# Reading a nanobody interface on ribonuclease P protein

The starting nanobody covers the last helix of its target, the chain end just beyond it, and the edge of a neighboring sheet. This surface mixes hydrophobic side chains with exposed backbone and a few polar groups. The target is the ribonuclease P protein component from a Paceibacterota bacterium.

Target sequence: MLPKPKRLTKDDFKGIKPRIIFRGSFVDVAALYTPNTTLSRFSCVIAKKRIKKAVERNRIKRKVYHALKMYIPEKNYIVVIYPKITILSTSYTQISNEIKLAFATL

Starting nanobody: QVQLQESGGGLVQAGGSLRLSCAASGSSLSLYNVGWYRQAPGKQRELVAVINSRETAYADSVKGRFTISRDNAKNTVYLQMDSLRPEDTAVYYCNAVSPVNRELSYWGQGTQVTVSS

Here is the predicted structure of the unmutated complex.
Amino acid sequence: MLPKPKRLTKDDFKGIKPRIIFRGSFVDVAALYTPNTTLSRFSCVIAKKRIKKAVERNRIKRKVYHALKMYIPEKNYIVVIYPKITILSTSYTQISNEIKLAFATL
Amino acid sequence: QVQLQESGGGLVQAGGSLRLSCAASGSSLSLYNVGWYRQAPGKQRELVAVINSRETAYADSVKGRFTISRDNAKNTVYLQMDSLRPEDTAVYYCNAVSPVNRELSYWGQGTQVTVSS
Repeated sequence: MLPKPKRLTKDDFKGIKPRIIFRGSFVDVAALYTPNTTLSRFSCVIAKKRIKKAVERNRIKRKVYHALKMYIPEKNYIVVIYPKITILSTSYTQISNEIKLAFATL
Repeated sequence: QVQLQESGGGLVQAGGSLRLSCAASGSSLSLYNVGWYRQAPGKQRELVAVINSRETAYADSVKGRFTISRDNAKNTVYLQMDSLRPEDTAVYYCNAVSPVNRELSYWGQGTQVTVSS
């Protein structure tokens, strides 16, 4: 997983609304360009009412963060990943491919 | 400042092939991330394939059937579409986005692909 300095904090979210740049089968990806060579930061947002078990939410987040580590641009972006319910029945390879595709546009 | 023109669409039987072209003027496509998008009636536009300076990437729905490529001498990006299916029917658009200034984003007018059963 990426180190804590690269995760979004609550203050990082204030006044900043990343736009959806990719709509996939398993994830939607929102991004905001943040110039001046700042380290990219990220979050994976899963509503508790969508996936109630914390163990499942954490398992999904670990898969998403592992794929993010491979493809996220090092600098200049705030990225938010929104898993869809379909992610519960997908392989890591499918998730990784969608994340790769989304980030190839950046 | 960059102008994109798609061509190569048409009517084709299921199982057939088409090659789409995205020709550019005004700047070299080698400076851009180039993607092919498609939009079927009543559906949201979806990214199909992208080529940037390091790699290519594809949507799962087309992986193994479609191939994106670039010919810098002709300033053209191609989408080779093999084993076409009726669900590939859509208007296909190319898009060029500068990786250093994402406000520099250009779209072509689109080319219709229709796959009959």

All structures here are modeled, and every effect on binding is a prediction drawn from them. Numbering runs sequentially along each chain and follows no antibody scheme. Target residues are always identified as such, and all others belong to the binder. Each design is built on and compared with the current lead, initially the starting nanobody.

## V50→Y

V50, in CDR2, rests against target A104 and T105. Would tyrosine be a gain or a loss for binding?

Result: A large predicted loss.

The model finds no reliable docking arrangement. The ring probably needs more room than the target helix leaves. Valine stays.

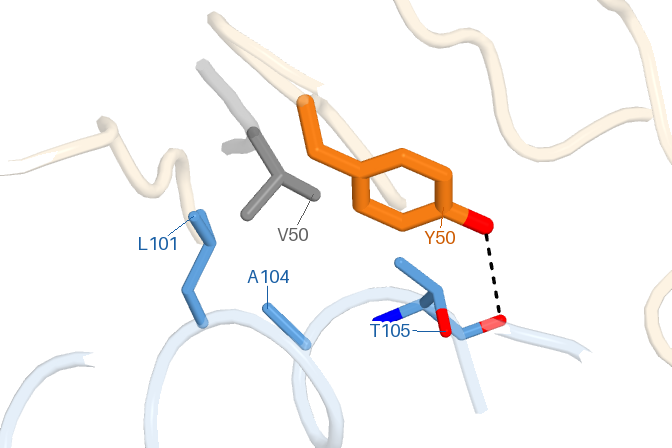
V50→Y near target L101, A104 and T105, with the old side chain gray, the new one orange and target residues blue. Throughout, dashed lines are the polar contacts of just the one model drawn; the description keeps to bonds found in a majority of the models.

## S53→R and V97→R

Neither S53 in CDR2 nor V97 in CDR3 touches the target consistently. Do two arginines reduce binding?

Result: No, they are predicted to increase it, and this design becomes the current lead.

R97 grazes target T105, while R53 finds no lasting partner. Elsewhere, D60 settles against target N97 and V50 loses target T105. These small shifts leave the gain unexplained.

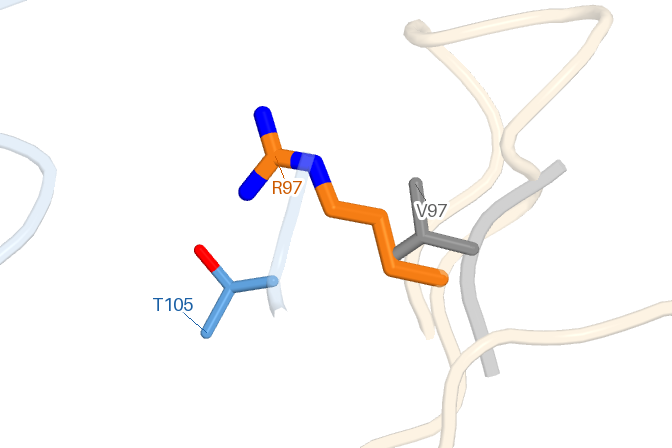
V97→R beside target T105.

## A59→I

A59, in CDR2, brushes target N97 and L101. What effect should we expect from isoleucine?

Result: It is expected to diminish binding, so alanine stays.

I59 packs against target L101, but D60 loses its packing on target N97. The extra bulk may buy one contact by displacing a neighbor.

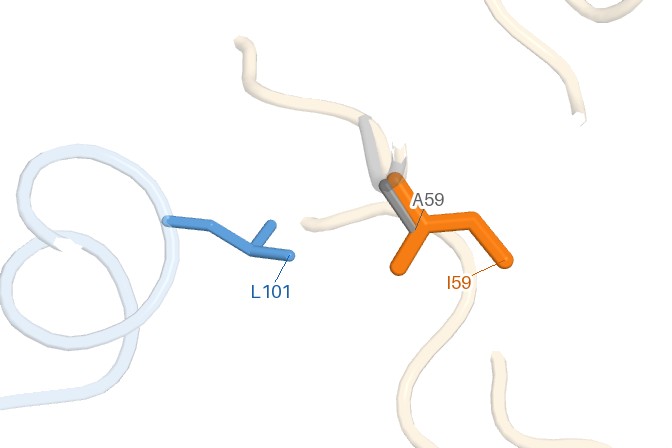
A59→I beside target L101.

## A59→T and R97→H

A59 lies lightly against target N97 and L101, and R97 against target T105. How would threonine and histidine change engagement?

Result: They leave predicted engagement about the same.

Both keep the same glancing contacts, suggesting that neither position contributes much at this stage. Neither replacement is kept.

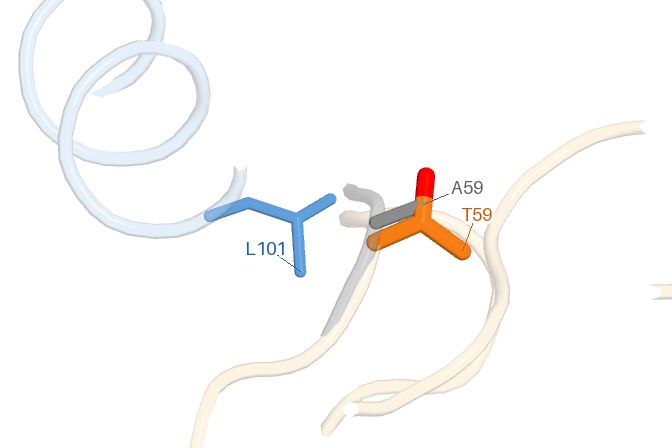
A59→T beside target L101.

## E55→Q

E55, in CDR2, forms a salt bridge with target K100. Does glutamine make a better, worse or equivalent binder?

Result: Roughly equivalent, by prediction.

Neutral Q55 only skims target K100 and A104. The salt bridge may be worth little because water competes for both charges. The current lead keeps E55.

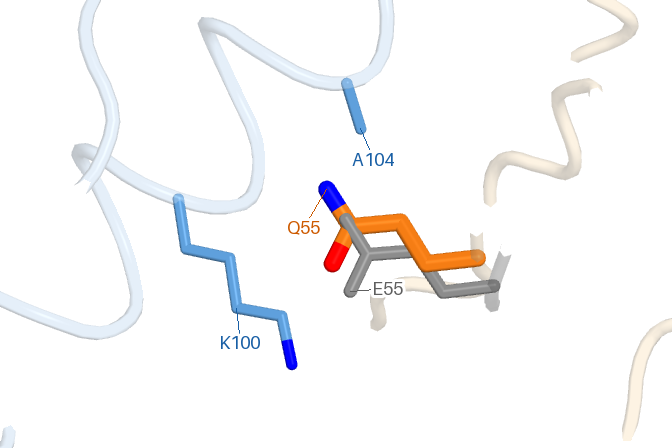
E55→Q near target K100 and A104.

## N33→K and A59→T

N33, in CDR1, hydrogen-bonds to the backbone of target T105 and L106, while A59 grazes target N97 and L101. What happens with lysine and threonine?

Result: Predicted binding gets weaker, and both are dropped.

K33 bonds to and packs against target L106 but loses the bond to target T105. T59 keeps alanine's faint contacts. The long lysine may fit poorly, though its effect is not isolated.

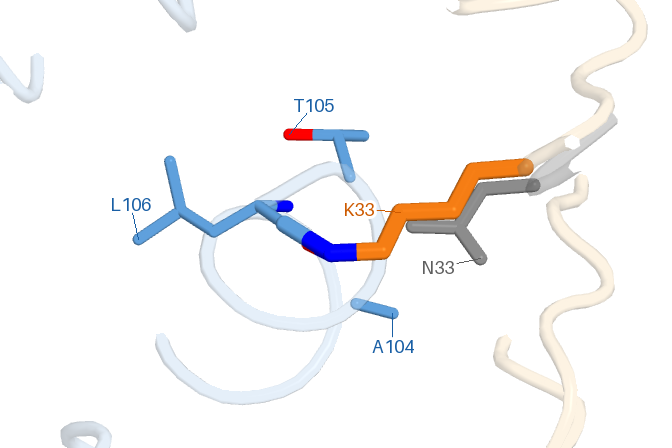
N33→K near target A104, T105 and L106.

## V50→L and R97→E

V50 sits against target A104, and R97 just reaches target T105. Would leucine and glutamate be a gain or a loss?

Result: A large predicted loss, so neither is kept.

No dependable complex emerges. Leucine may crowd the helix, or glutamate may be repelled by backbone oxygens at the target's chain end.

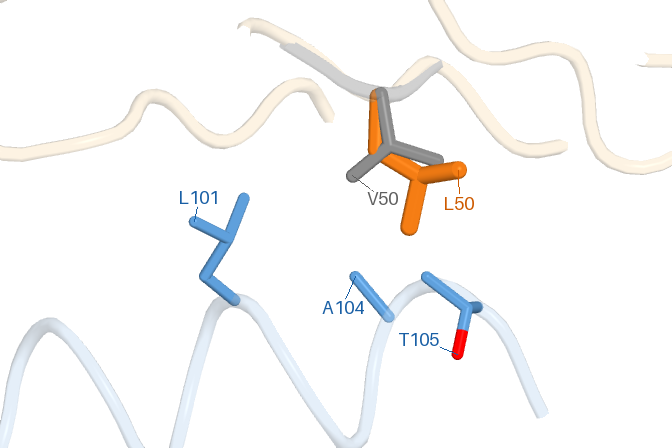
V50→L laid onto the earlier design's pose, near target L101, A104 and T105.

## N33→P

N33 offers hydrogen bonds to the backbone of target T105 and L106. Does proline, which cannot donate them, reduce binding?

Result: No, predicted binding increases, and P33 joins the current lead.

P33 packs against target T105. V50 regains that same residue, and R97 now hydrogen-bonds to its backbone. A compact, rigid ring may let the neighbors seat more closely.

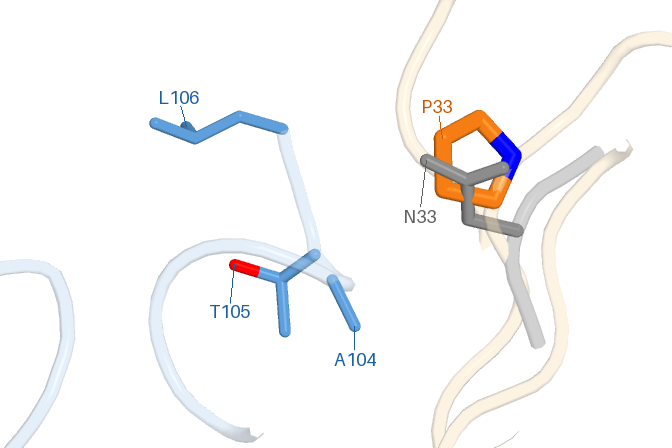
N33→P near target A104, T105 and L106.

## A57→W and R102→L

A57, in CDR2, nestles against target K100 and L101. R102, in CDR3, packs on target Y33 and hydrogen-bonds to target Y77. What should we expect from tryptophan and leucine?

Result: They are expected to diminish binding sharply.

The model cannot place this binder with confidence. Tryptophan may overfill alanine's space, and leucine gives up a hydrogen bond, but their effects cannot be separated. Both are discarded.

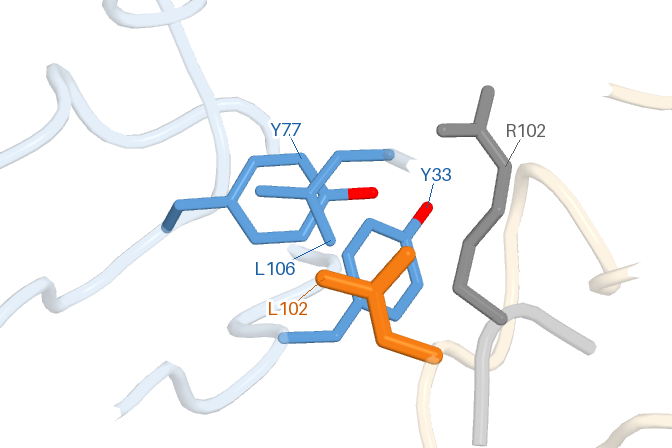
R102→L laid onto the earlier design's pose, near target Y33, Y77 and L106.

## N52→F and A59→L

N52, in CDR2, hydrogen-bonds to the backbone of target A104, and A59 brushes target N97 and L101. How would phenylalanine and leucine change engagement?

Result: They greatly weaken predicted engagement, and the current lead stands.

No convincing pose remains. Both add bulk beside the helix, and phenylalanine also removes a polar partner for its backbone. Either could be responsible.

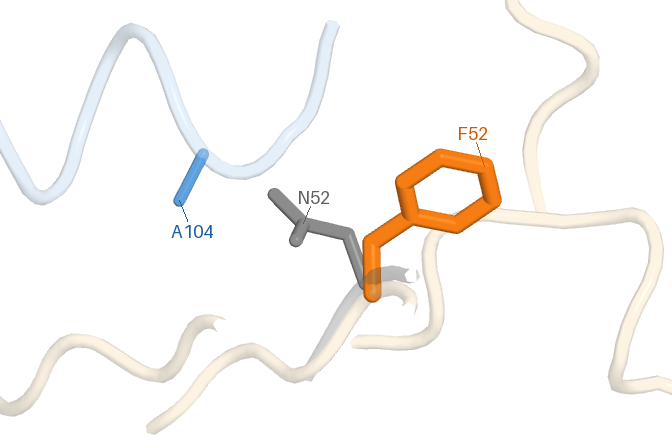
N52→F laid onto the earlier design's pose, beside target A104.

## V50→A and R102→F

V50 contacts target A104 and T105, while R102 engages target Y33 and Y77. With alanine and phenylalanine, is the binder better, worse or equivalent?

Result: A better predicted binder, which becomes the current lead.

F102 spreads across target I21, A31, L32, Y33, Y77 and L106, a largely hydrophobic patch suited to a ring. A50 keeps target A104. N52 adds packing there, plus bonds to the backbone of target F103 and L106. Trimming position 50 may allow a closer approach, but the credit belongs to the pair.

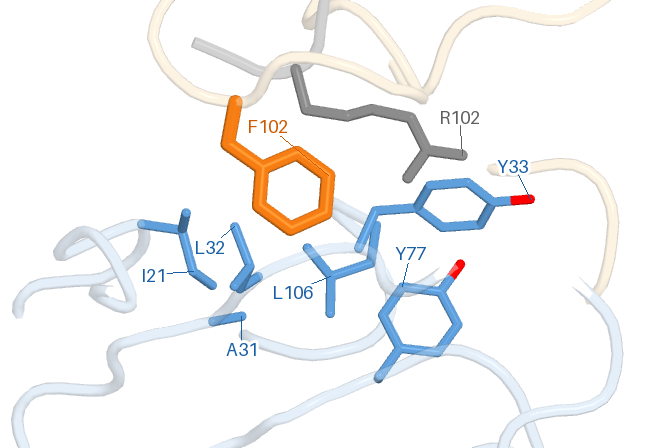
R102→F near target I21, A31, L32, Y33, Y77 and L106, with the old binder laid onto the new pose.

## R97→D

R97 now packs against target I21 and hydrogen-bonds to its backbone, as well as to the backbone and side chain of target T105. What happens with aspartate?

Result: Predicted binding gets much weaker, so arginine stays.

The model no longer settles on a credible complex. Short, negative aspartate cannot donate hydrogen bonds to backbone oxygens and probably repels them, which also fits the earlier glutamate design.

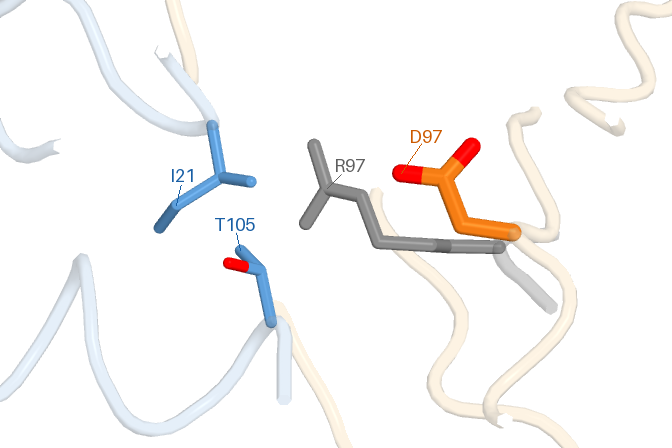
R97→D laid onto the earlier design's pose, near target I21 and T105.

## S105→N

S105, in CDR3, has no persistent contact with the target. Would asparagine be a gain or a loss?

Result: A predicted gain, carried into the current lead.

N105 makes no steady contact either. R53 gains a salt bridge with target E74, though it also nears the like charge of target K75. R54 switches its backbone partner from target L106 to target I72, and F102 releases target L32. Any benefit seems indirect, perhaps through loop shape.

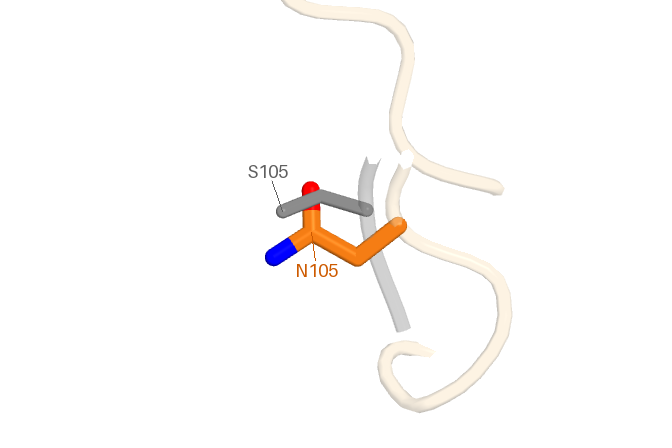
S105→N, with no target residue close enough to draw.

## N52→F and F102→Y

N52 bonds to the backbone of target F103, A104 and L106. F102 packs against target R19, I21, A31, Y77 and L106. Do phenylalanine at 52 and tyrosine at 102 reduce binding?

Result: Yes, the predicted reduction is large, and neither is kept.

No trustworthy pose is found. Both designs containing F52 fare this way, which casts suspicion on losing asparagine's hydrogen bonds. Tyrosine's added hydroxyl cannot be judged separately.

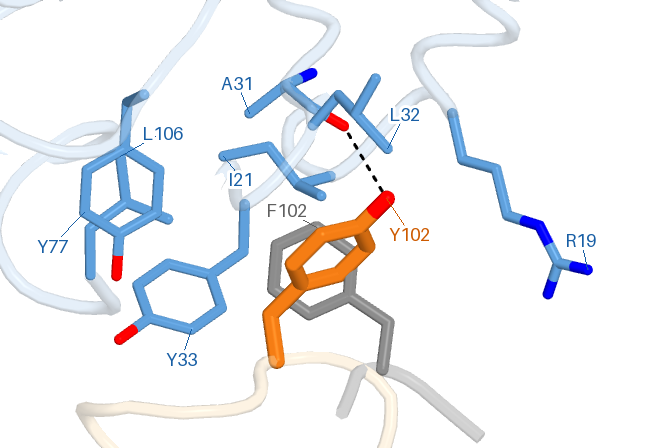
F102→Y near target R19, I21, A31, L32, Y33, Y77 and L106.

## Y58→N

Y58, in CDR2, hydrogen-bonds through its own backbone to target N97. What is the expected effect of asparagine?

Result: Essentially none is expected.

N58 keeps the bond, which apparently does not need the ring. The current lead retains tyrosine.

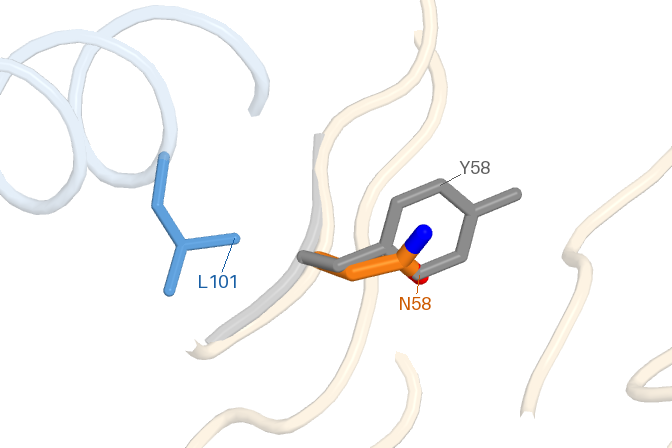
Y58→N near target L101.

## Y58→W and P99→G

The backbone of Y58 bonds to target N97. P99, in CDR3, packs against target K75 and L106, and its backbone bonds to target Y77. How would tryptophan and glycine change engagement?

Result: They weaken predicted engagement, and both are set aside.

W58 preserves its bond, but G99 merely grazes target Y33. K63 loses its bond to target N97, and R97 its bond to the backbone of target T105. New contacts from L47 and V100 apparently fail to compensate. Losing proline's packing and rigidity is the likelier cause, though it is not tested alone.

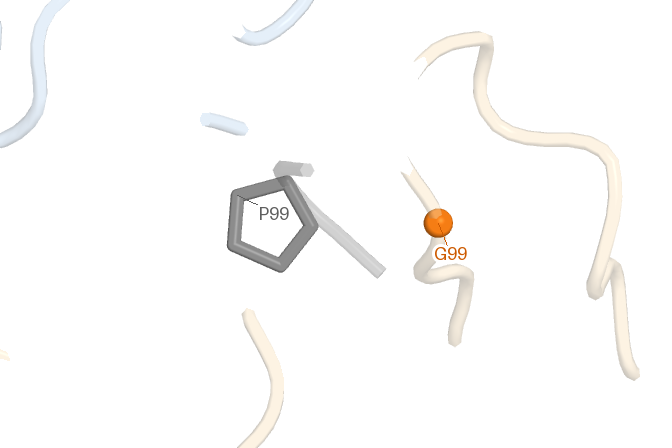
P99→G with the old binder laid onto the new pose and no target residue close enough to draw.

## Y58→F

Y58 reaches target N97 through its backbone. Does removing its hydroxyl give a better, worse or equivalent binder?

Result: An approximately equivalent one is predicted, so Y58 remains.

The bond survives again, suggesting that the main chain does the work here.

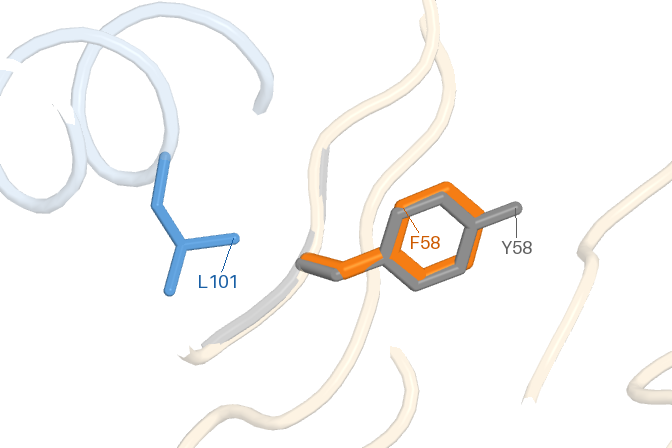
Y58→F near target L101.

## P33→N and V100→F

P33 lies against target T105 and L106, and V100, in CDR3, against target Y33 and K75. What happens with asparagine and phenylalanine?

Result: Predicted binding weakens, and the current lead is unchanged.

N33 recovers its bonds to the backbone of target T105 and L106. F100 keeps target Y33 but loses target K75, while R53 and R54 both lose target E74. The earlier advantage of proline over asparagine may explain part of this, and the larger ring may also disturb the fit.

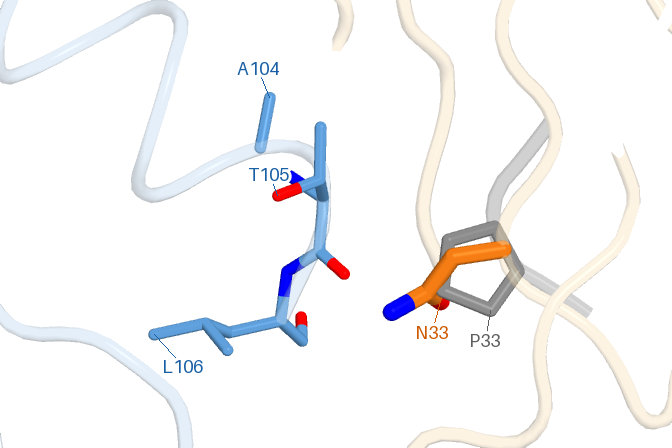
P33→N near target A104, T105 and L106.

## R54→G and R97→K

R54, in CDR2, bonds to the backbone of target I72 and packs against target E74. R97 packs on target I21 and hydrogen-bonds to target T105. Would glycine and lysine be a gain or a loss?

Result: A large predicted loss, so both arginines stay.

G54 has no steady contact, and K97 packs on target T105 without hydrogen bonds. P33 and N52 also lose contacts, although L47 and F102 gain some. Positive charge alone may not replace arginine's broad bonding group, but the loss of R54 could matter as much.

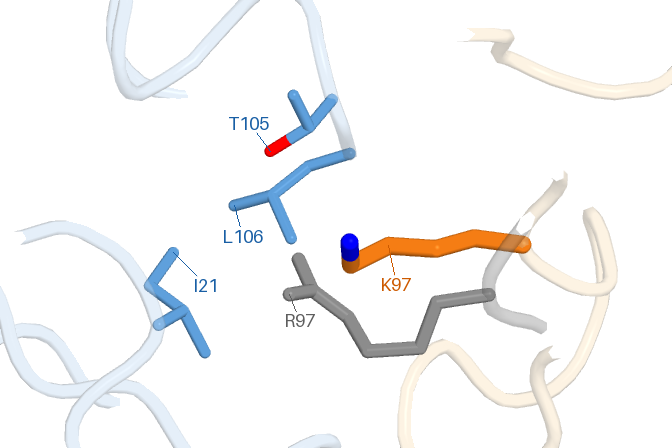
R97→K near target I21, T105 and L106.

## What this target wants

The best design carries N33→P, V50→A, S53→R, V97→R, R102→F and S105→N. It has a confidently modeled interface and is predicted to bind far better than the starting nanobody.

Final nanobody: QVQLQESGGGLVQAGGSLRLSCAASGSSLSLYPVGWYRQAPGKQRELVAAINRRETAYADSVKGRFTISRDNAKNTVYLQMDSLRPEDTAVYYCNARSPVNFELNYWGQGTQVTVSS

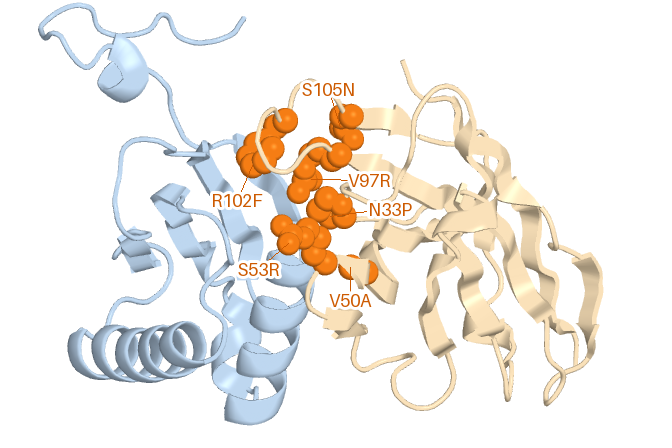
The final complex, with the target pale blue, the binder pale orange and side chains that differ from the start as orange spheres.

Along the target's last helix, the predictions favor compact side chains: P33 against target T105 and L106, and alanine at 50, 57 and 59. Framework residues support this face, with L47 on target F22 and L101, and D60 and K63 bonding to target N97.

At the helix end, they favor hydrogen-bond donors, namely N52 for the exposed backbone and R97 for target T105. On the adjoining sheet and loop, they favor F102 in the hydrophobic patch around target I21, A31 and Y77, with P99 and V100 alongside and R53 and R54 reaching target E74. N105 is favored without any steady contact of its own.

Position 55 tolerates glutamine, and position 58 tolerates asparagine or phenylalanine. The clearest things to avoid are a large ring at 50, isoleucine at 59 and an acid at 97. Paired replacements also caution against bulk at 52 or 57 and glycine at 54 or 99.